The starting design is a nanobody (VHH) set against a MoaD/ThiS family protein from a Euryarchaeota archaeon. All structures and changes in binding described here are computed predictions, not observations.

Target: MIHLTLLLYGPLQDQFGKKQMTMEIPENTTVLSLLAHLNLDPNLVKVAVNGQIVAKTLILVEESEIALLPPVSGG

Starting nanobody: EVQLVESGGGVVQPGGSLRLSCAASGFTFSSYDMSWVRQAPGKGPEWVSSISKDGVMKLYADSVKGRFTISRDNSKNTLYLQMNSLRPEDTALYYCARDPNLTRLLRLEVDLKHSSQGTLVTVSS

Folding the sequences together gives this model.
């Protein structure tokens, strides 16, 4: 299991009611799977891992800071 | 009818541990994300933790991270909360809730009706 800090931006703060939270997931979880568990459409969210925009196929293997960036106009 | 029955609360000293259970019936438990919410005396409800329907992803409020562990057993229709290193500020009525999606109860803006009474946790020396 790895612990992630999930950072929420823009309309996602309203949707989640928080600016950040701690997430616990197994090793080898993909960004795509993380978004699916959060019930987020991957086409409507950009993801940054430790400050770098990543592909949804990225495999999360270590404790990281995950930023979820919504589209400008919402979704 | 959806039913959620909490148990495992009690009185414990600071630094102690408790394990809460939530028995679910009246719906397909494995198809729903689940959450723990607490309400301290004189305060509004506070989201504590959520777990995805497959048990893979767990979310924690900053106030409980590193001390509480949420889990579920879909074969037994039961949700759990292991609470370690308890503090007086953890004193509250704890109740579980079915979450239509993982993030709904984080906001506590939903007028969540629960038919359960919850389980009382009192942390005091």
């Amino acid at each position: 299991m790895i612990h992630l800090t999930l950072l929420l931006y823009g309309p996602l703060q309203d949707q989640f009611g928080k600016k950040q939270m701690t997430m616990e997931i197994p090793e080898n979880t993909t960004v795509l799977s993380l978004l699916a568990h959060l019930n987020l459409d991957p086409n409507l969210v950009k993801v940054a891992v430790n400050g770098q925009i990543v592909a949804k196929t990225l495999i999360l293997v270590e404790e990281s800071e995950i930023a979820l960036l919504p589209p400008v106009s919402g979704g | 009818e959806v039913q959620l029955v909490e148990s495992g609360g009690g009185v414990v000293q600071p630094g102690g541990s408790l394990r809460l259970s939530c028995a679910a019936s009246g719906f397909t438990f494995s198809s729903y994300d689940m959450s723990w919410v607490r309400q301290a005396p004189g305060k509004g409800p506070e989201w504590v933790s959520s777990i995805s329907k497959d048990g893979v992803m767990k979310l924690y409020a900053d106030s409980v991270k590193g001390r509480f562990t949420i889990s579920r057993d879909n074969s037994k229709n039961t949700l759990y909360l292991q609470m370690n290193s308890l503090r007086p500020e953890d004193t509250a009525l704890y109740y579980c809730a079915r979450d239509p999606n993982l993030t709904r109860l984080l906001r506590l803006e939903v007028d969540l009706k629960h038919s359960s009474q919850g389980t009382l946790v009192t942390v005091s020396s």

Numbering is sequential along each chain and follows no antibody scheme. The binder's K58 and Y60 pair backbone to backbone with target strand residues E24 and T22. Alongside, binder V56, M57 and L59 cover a largely nonpolar target surface that includes M21, M23, I25 and P26, while binder T103, L106 and R107 gather around target F16. Each step edits the incumbent, the best design so far.

## Step 1

Binder V56 rests on target P26 and H37, L59 covers M21 and M23, and L102 grazes H37, L38 and N39. V to E at position 56, L to R at 59 and L to D at 102: keep or toss?

Toss; predicted binding worsens. No reliable pose emerges, but placing charges against nonpolar surface is a plausible cost.

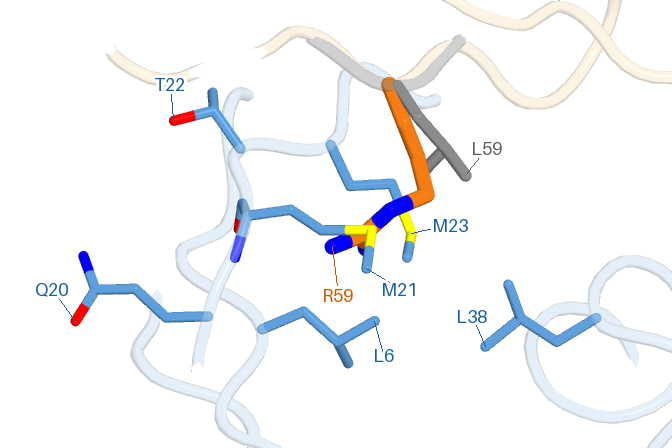
L to R at 59 is overlaid on the earlier pose near target M21 and M23, with the old side chain gray, the new orange and target residues blue. Only one of the repeated predictions is pictured each time, with dashes for its possible hydrogen bonds; the text follows the consensus of the predictions, so the two can differ.

## Step 2

Binder L59 lies on target M21 and M23, while R107 hydrogen-bonds to the D14 backbone and touches Q15, F16 and G17. Would L to P at position 59 and R to Y at 107 loosen the grip?

Yes, the modelled grip loosens, and the placement is uncertain. Proline may distort the backbone pairing on either side of it, though tyrosine could also contribute.

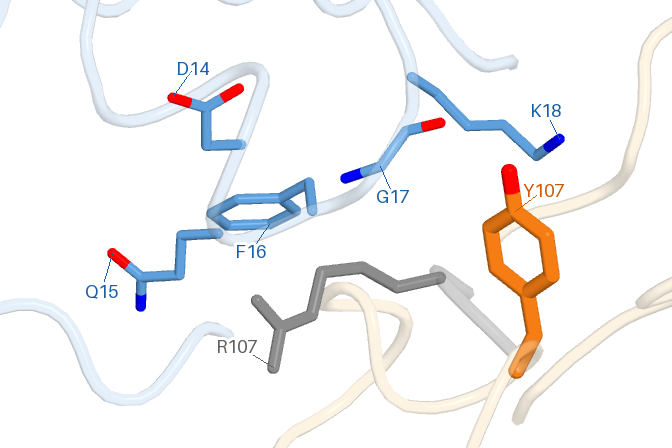
R to Y at 107 is overlaid on the earlier pose beside target D14 to K18.

## Step 3

Binder V56 touches target P26 and H37, and M57 meets M23, I25, H37 and L38. How do V to F at position 56 and M to L at 57 affect recognition?

Predicted recognition improves greatly, making this the incumbent. The earlier contacts remain, with F56 adding target T29 and L57 adding L34. A broader ring and a branched side chain probably fill this nonpolar patch better, although their contributions cannot be separated.

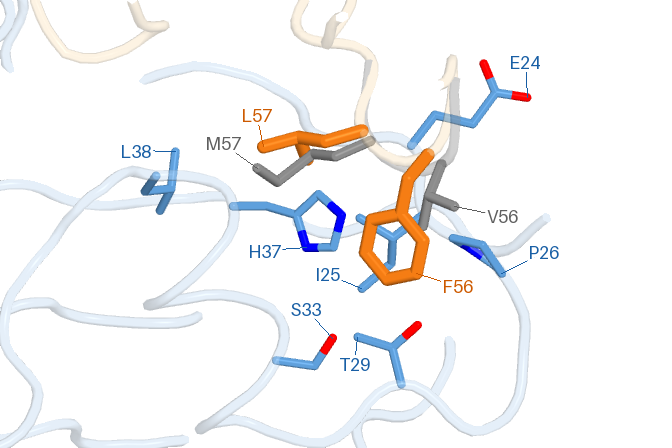
V to F at 56 and M to L at 57 appear with target I25, P26, T29, H37 and L38.

## Step 4

Binder L57 nestles among target M23, I25, L34, H37 and L38, and T103 touches F16. Where does L to F at position 57 with T to Q at 103 rank against the incumbent?

Far below it in predicted binding. F57 gains target P26 and T29 but leaves L38, while Q103 hydrogen-bonds to Q15 and the L38 backbone. Binder K58 loses target M1, and Y60 its hydrogen bond to E24, suggesting that added bulk shifts the paired strand.

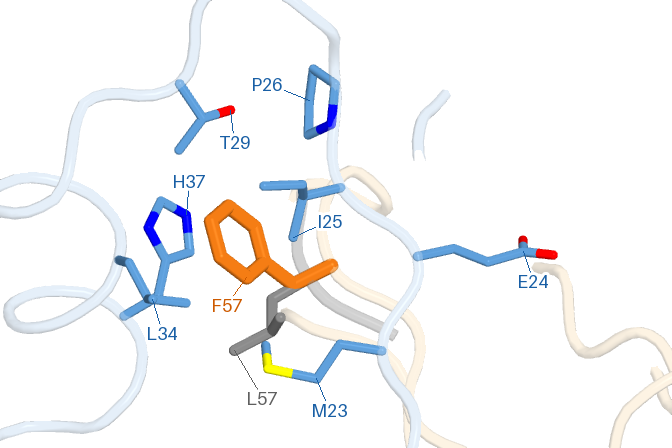
L to F at 57 is shown among target M23, I25, P26, T29, L34 and H37.

## Step 5

Binder F56 lies against target P26, T29 and H37, and L102 only brushes H37. F to Y at position 56 and L to V at 102: keep or toss?

Toss; computed binding is much worse, with no dependable pose. Tyrosine's hydroxyl may be costly to bury, or valine may alter its loop.

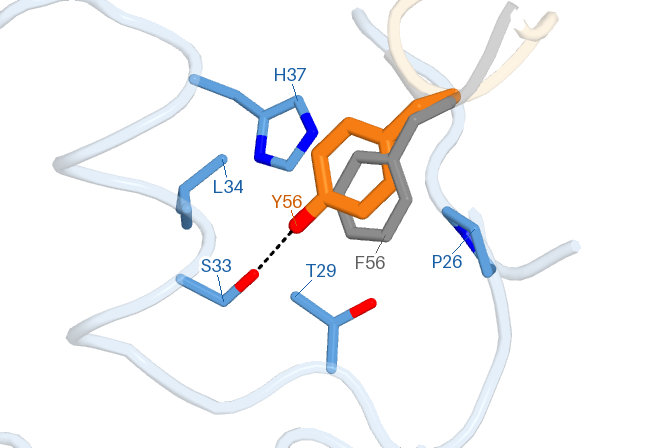
F to Y at 56 appears beside target P26, T29 and H37.

## Step 6

Binder D54 hydrogen-bonds to target H37, while K58 touches M1 and pairs with E24. Would a variant with D to S at position 54 and K to D at 58 lose grip?

Yes, its predicted grip loosens sharply. Its position is unresolved, but aspartate at 58 could repel target E24, and serine might not preserve the bond to H37.

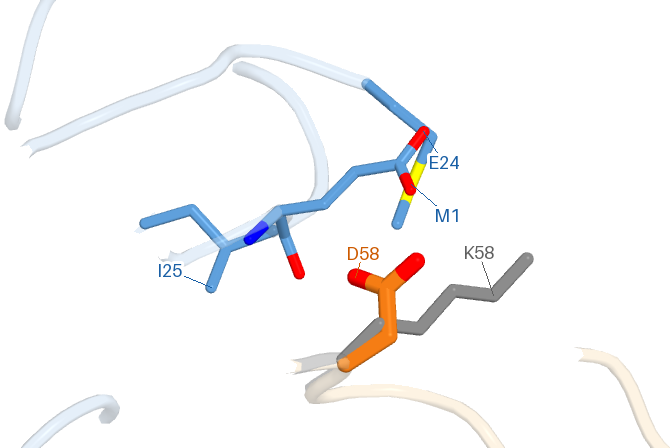
K to D at 58 is overlaid on the earlier pose near target M1, E24 and I25.

## Step 7

Binder D54 bonds to target H37, and L57 fills the patch around M23, I25 and L38. What do D to S at position 54 and L to H at 57 do to recognition?

Recognition is predicted to suffer badly, and no trustworthy pose results. Polar histidine may suit the oily patch poorly. However, serine at 54 also features in step 6 and could contribute to both losses.

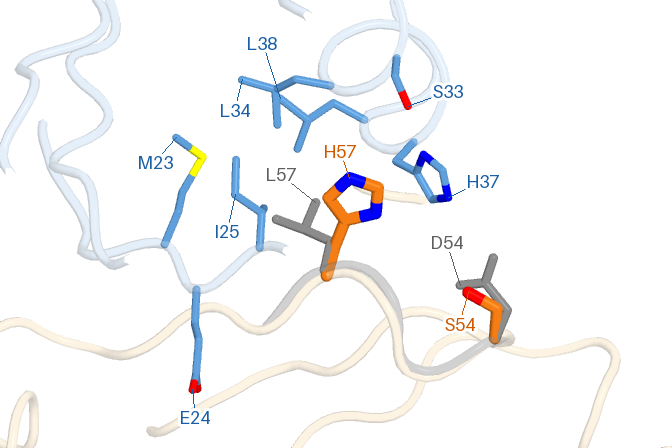
D to S at 54 and L to H at 57 are overlaid on the earlier pose near target M23, I25, H37 and L38.

## Step 8

Binder D33 has no lasting target contact, while K58 touches target M1 and E24. How does D to Y at position 33 with K to R at 58 rank against the incumbent?

Above it in predicted binding, so both edits carry forward. Y33 hydrogen-bonds to target N39 and the H37 backbone, and R58 keeps lysine's contacts. Binder L102 gains target L38 and L106 a backbone hydrogen bond to K18, though L57 loses I25. Tyrosine's longer reach may help, but arginine could share the credit.

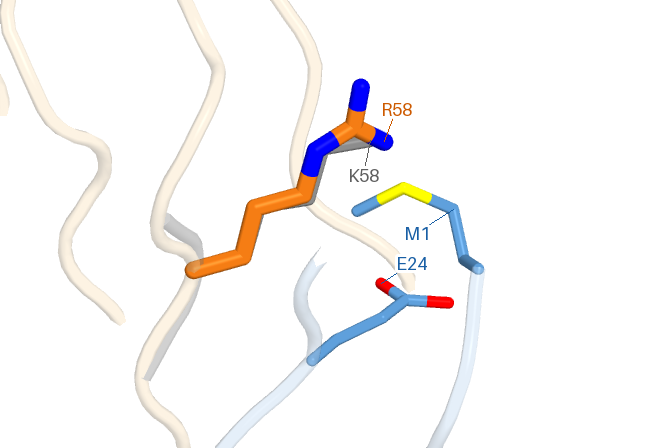
K to R at 58 is shown with target M1 and E24.

## Step 9

Binder F56 covers target P26, T29 and H37, and L57 touches M23, H37 and L38. F to T at position 56 and L to Y at 57: keep or toss?

Toss; modelled binding worsens. T56 retains only target P26, while Y57 spreads further and hydrogen-bonds to S33 but leaves L38. Binder R58 gains a salt bridge to target E24 and D62 a bond to Q20, yet Y33 loses N39 and T103 loses F16. The new polar contacts apparently fail to repay those losses.

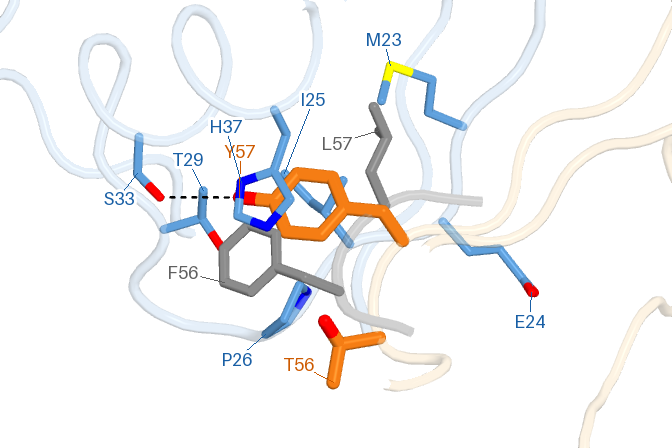
F to T at 56 and L to Y at 57 appear with target M23, P26, S33 and H37.

## Step 10

Binder S52 skims target H37, and R107 rests against F16 and G17. Would S to I at position 52 and R to F at 107 weaken the grip?

Yes, the computed grip weakens greatly. I52 presses on target H37 and F107 keeps arginine's contacts, but binder Y33 loses its bonds to H37 and N39, and W47 loses M21. Isoleucine may crowd the space around H37, though the edit at 107 could matter too.

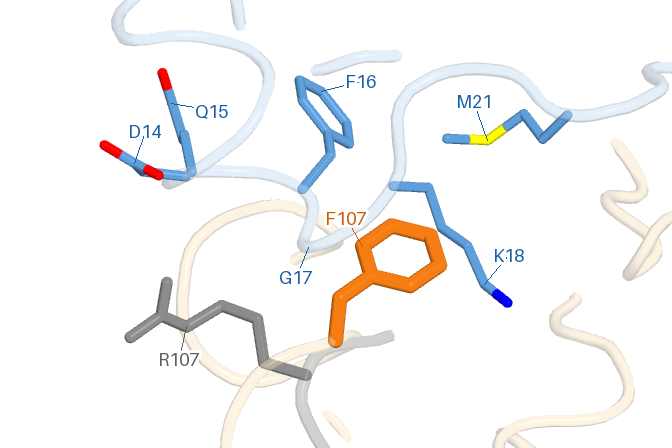
R to F at 107 is shown near target Q15, F16 and G17.

## Step 11

Binder D54 bonds to target H37, F56 meets P26, T29 and H37, and R107 touches F16 and G17. How does recognition respond to D to R at position 54, F to M at 56 and R to Y at 107?

It suffers heavily in the prediction. Without a credible pose, contacts cannot explain why, though reversing the charge beside target H37 is one suspect.

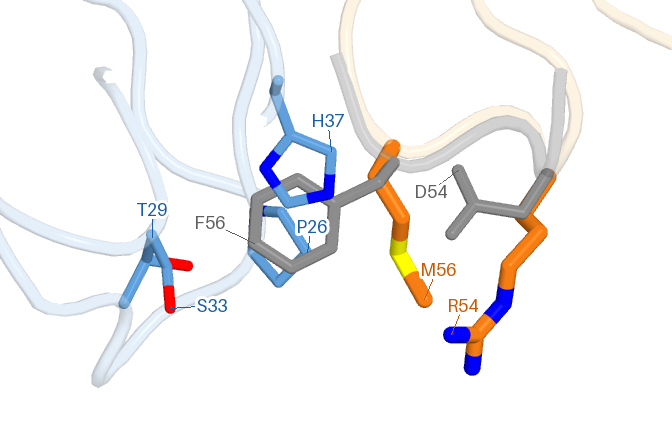
D to R at 54 and F to M at 56 appear with target P26, T29, S33 and H37.

## Step 12

Binder S31 and L112 make no persistent target contact, and S52 just grazes target H37. Where do S to D at position 31, S to T at 52 and L to P at 112 place the design?

Above the incumbent in predicted binding, so it takes over. D31 and P112 still lack steady contacts, and T52 remains marginal. Binder L57 regains target I25 and L34, while Y33 loses its H37 bond and R107 loses F16. The contacts do not clearly explain the gain, which may be indirect.

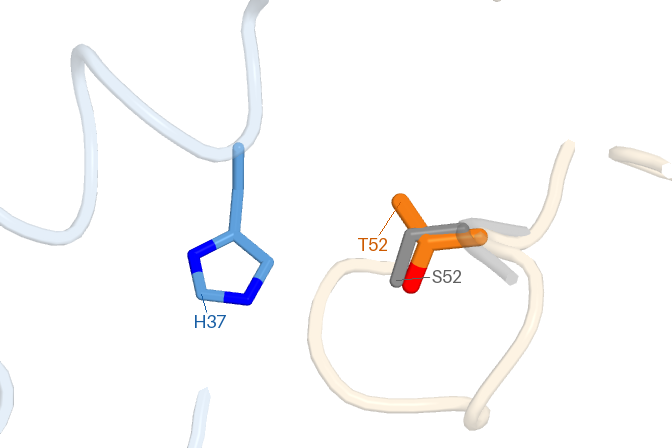
S to T at 52 is shown beside target H37.

## Step 13

Binder R58 touches target M1 and pairs with E24, and L102 leans on L38. R to K at position 58 and L to V at 102: keep or toss?

Toss; binding is expected to worsen. Both new residues keep those contacts. Binder Y60 stops packing against target E24 and L106 loses its K18 bond, while Y33 regains H37 and R107 regains F16. The smaller side chains may support their neighbours less well.

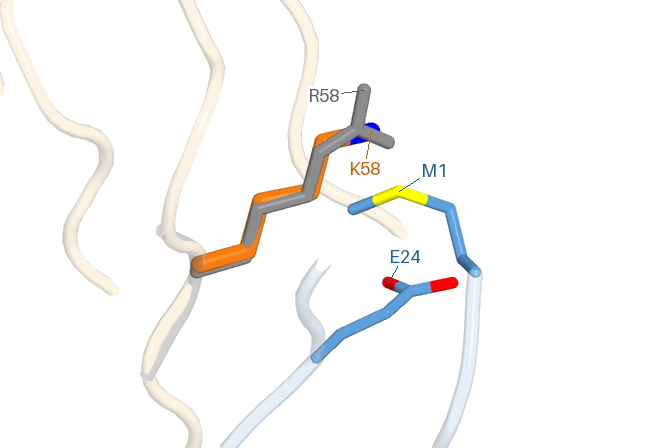
R to K at 58 appears with target M1 and E24.

## Step 14

Binder F56 covers target P26, T29 and H37, P100 has no stable contact, and L102 touches L38. Would F to L at position 56, P to K at 100 and L to I at 102 cost any grip?

No, the predicted grip is about the same, and the incumbent stays. L56 keeps only target P26, K100 brushes N39 and I102 holds L38. Binder Y33, T52 and D54 all gain contact with target H37, perhaps compensating for the missing ring.

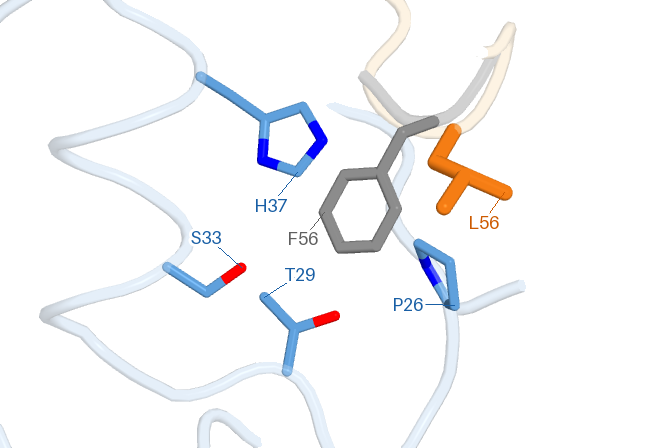
F to L at 56 is shown with target P26, T29, S33 and H37.

## Step 15

Binder Y33 hydrogen-bonds to target N39, and L57 sits among M23, I25, L34, H37 and L38. What happens to recognition with Y to F at position 33 and L to S at 57?

Modelled recognition falls steeply, leaving no convincing pose. Phenylalanine lacks the hydrogen-bonding hydroxyl, and small, polar serine probably leaves the nonpolar patch unfilled.

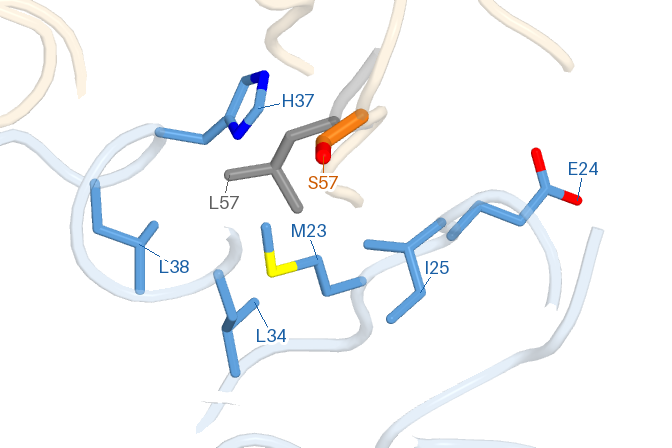
L to S at 57 appears among target M23, I25, L34, H37 and L38.

## Step 16

Binder F56 touches target P26, T29 and H37, and R58 meets M1 and E24. How does F to L at position 56 with R to K at 58 rank against the incumbent?

Below it in predicted binding. L56 retains only target P26, and K58 keeps arginine's contacts. Target H37 gains the same partners as in step 14, but binder Y33 loses N39, L57 loses L34 and Y60 stops packing against E24. Together with steps 13 and 14, this suggests a preference for arginine at 58 without isolating it.

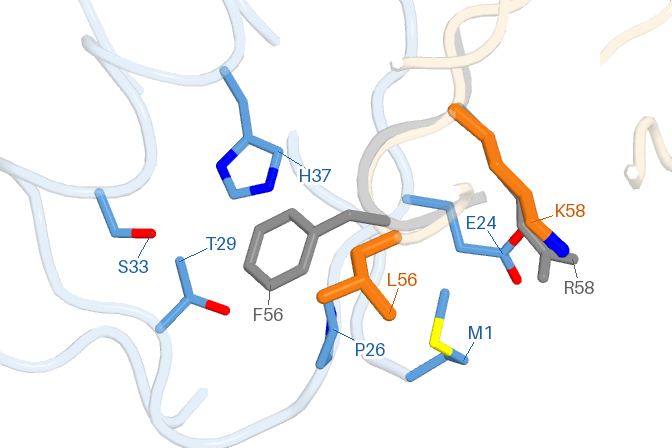
F to L at 56 and R to K at 58 appear with target M1, E24, P26, T29 and H37.

## What the target wants

The best design comes from step 12 and is predicted to bind far better than the start. It carries D31, Y33, T52, F56, L57, R58 and P112.

Final nanobody: EVQLVESGGGVVQPGGSLRLSCAASGFTFSDYYMSWVRQAPGKGPEWVSSITKDGFLRLYADSVKGRFTISRDNSKNTLYLQMNSLRPEDTALYYCARDPNLTRLLRLEVDPKHSSQGTLVTVSS

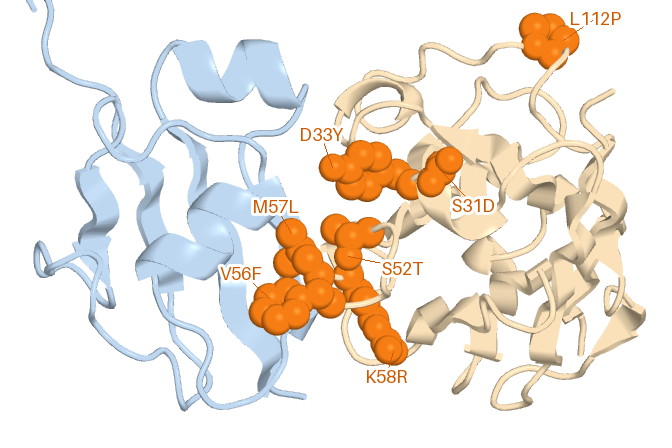
The final complex shows the target in pale blue and the binder in pale orange, with side chains changed from the start as orange spheres.

The predictions favor a binder whose positions 58 and 60 pair with the backbone of target E24 and T22, preferably with arginine at 58. Nonpolar side chains accompany this pairing: leucine at 57 against target M23, I25, L34, H37 and L38, leucine at 59 over M21 and M23, and phenylalanine at 56 over P26, T29 and H37, although leucine is tolerated there in one combination.

Around this core, the favored binder offers tyrosine at 33 to hydrogen-bond with target N39, leucine or perhaps isoleucine at 102 against L38, and T103 and L106 against F16.

Because edits always come in groups, the cautions are inferences. The predictions disfavor aromatic or polar residues at binder position 57, charge or hydroxyl groups at 56, aspartate at 58, and arginine or proline at 59. Variants that replace binder D54, shorten 102 to valine or put an aromatic ring at 107 also consistently lose predicted binding.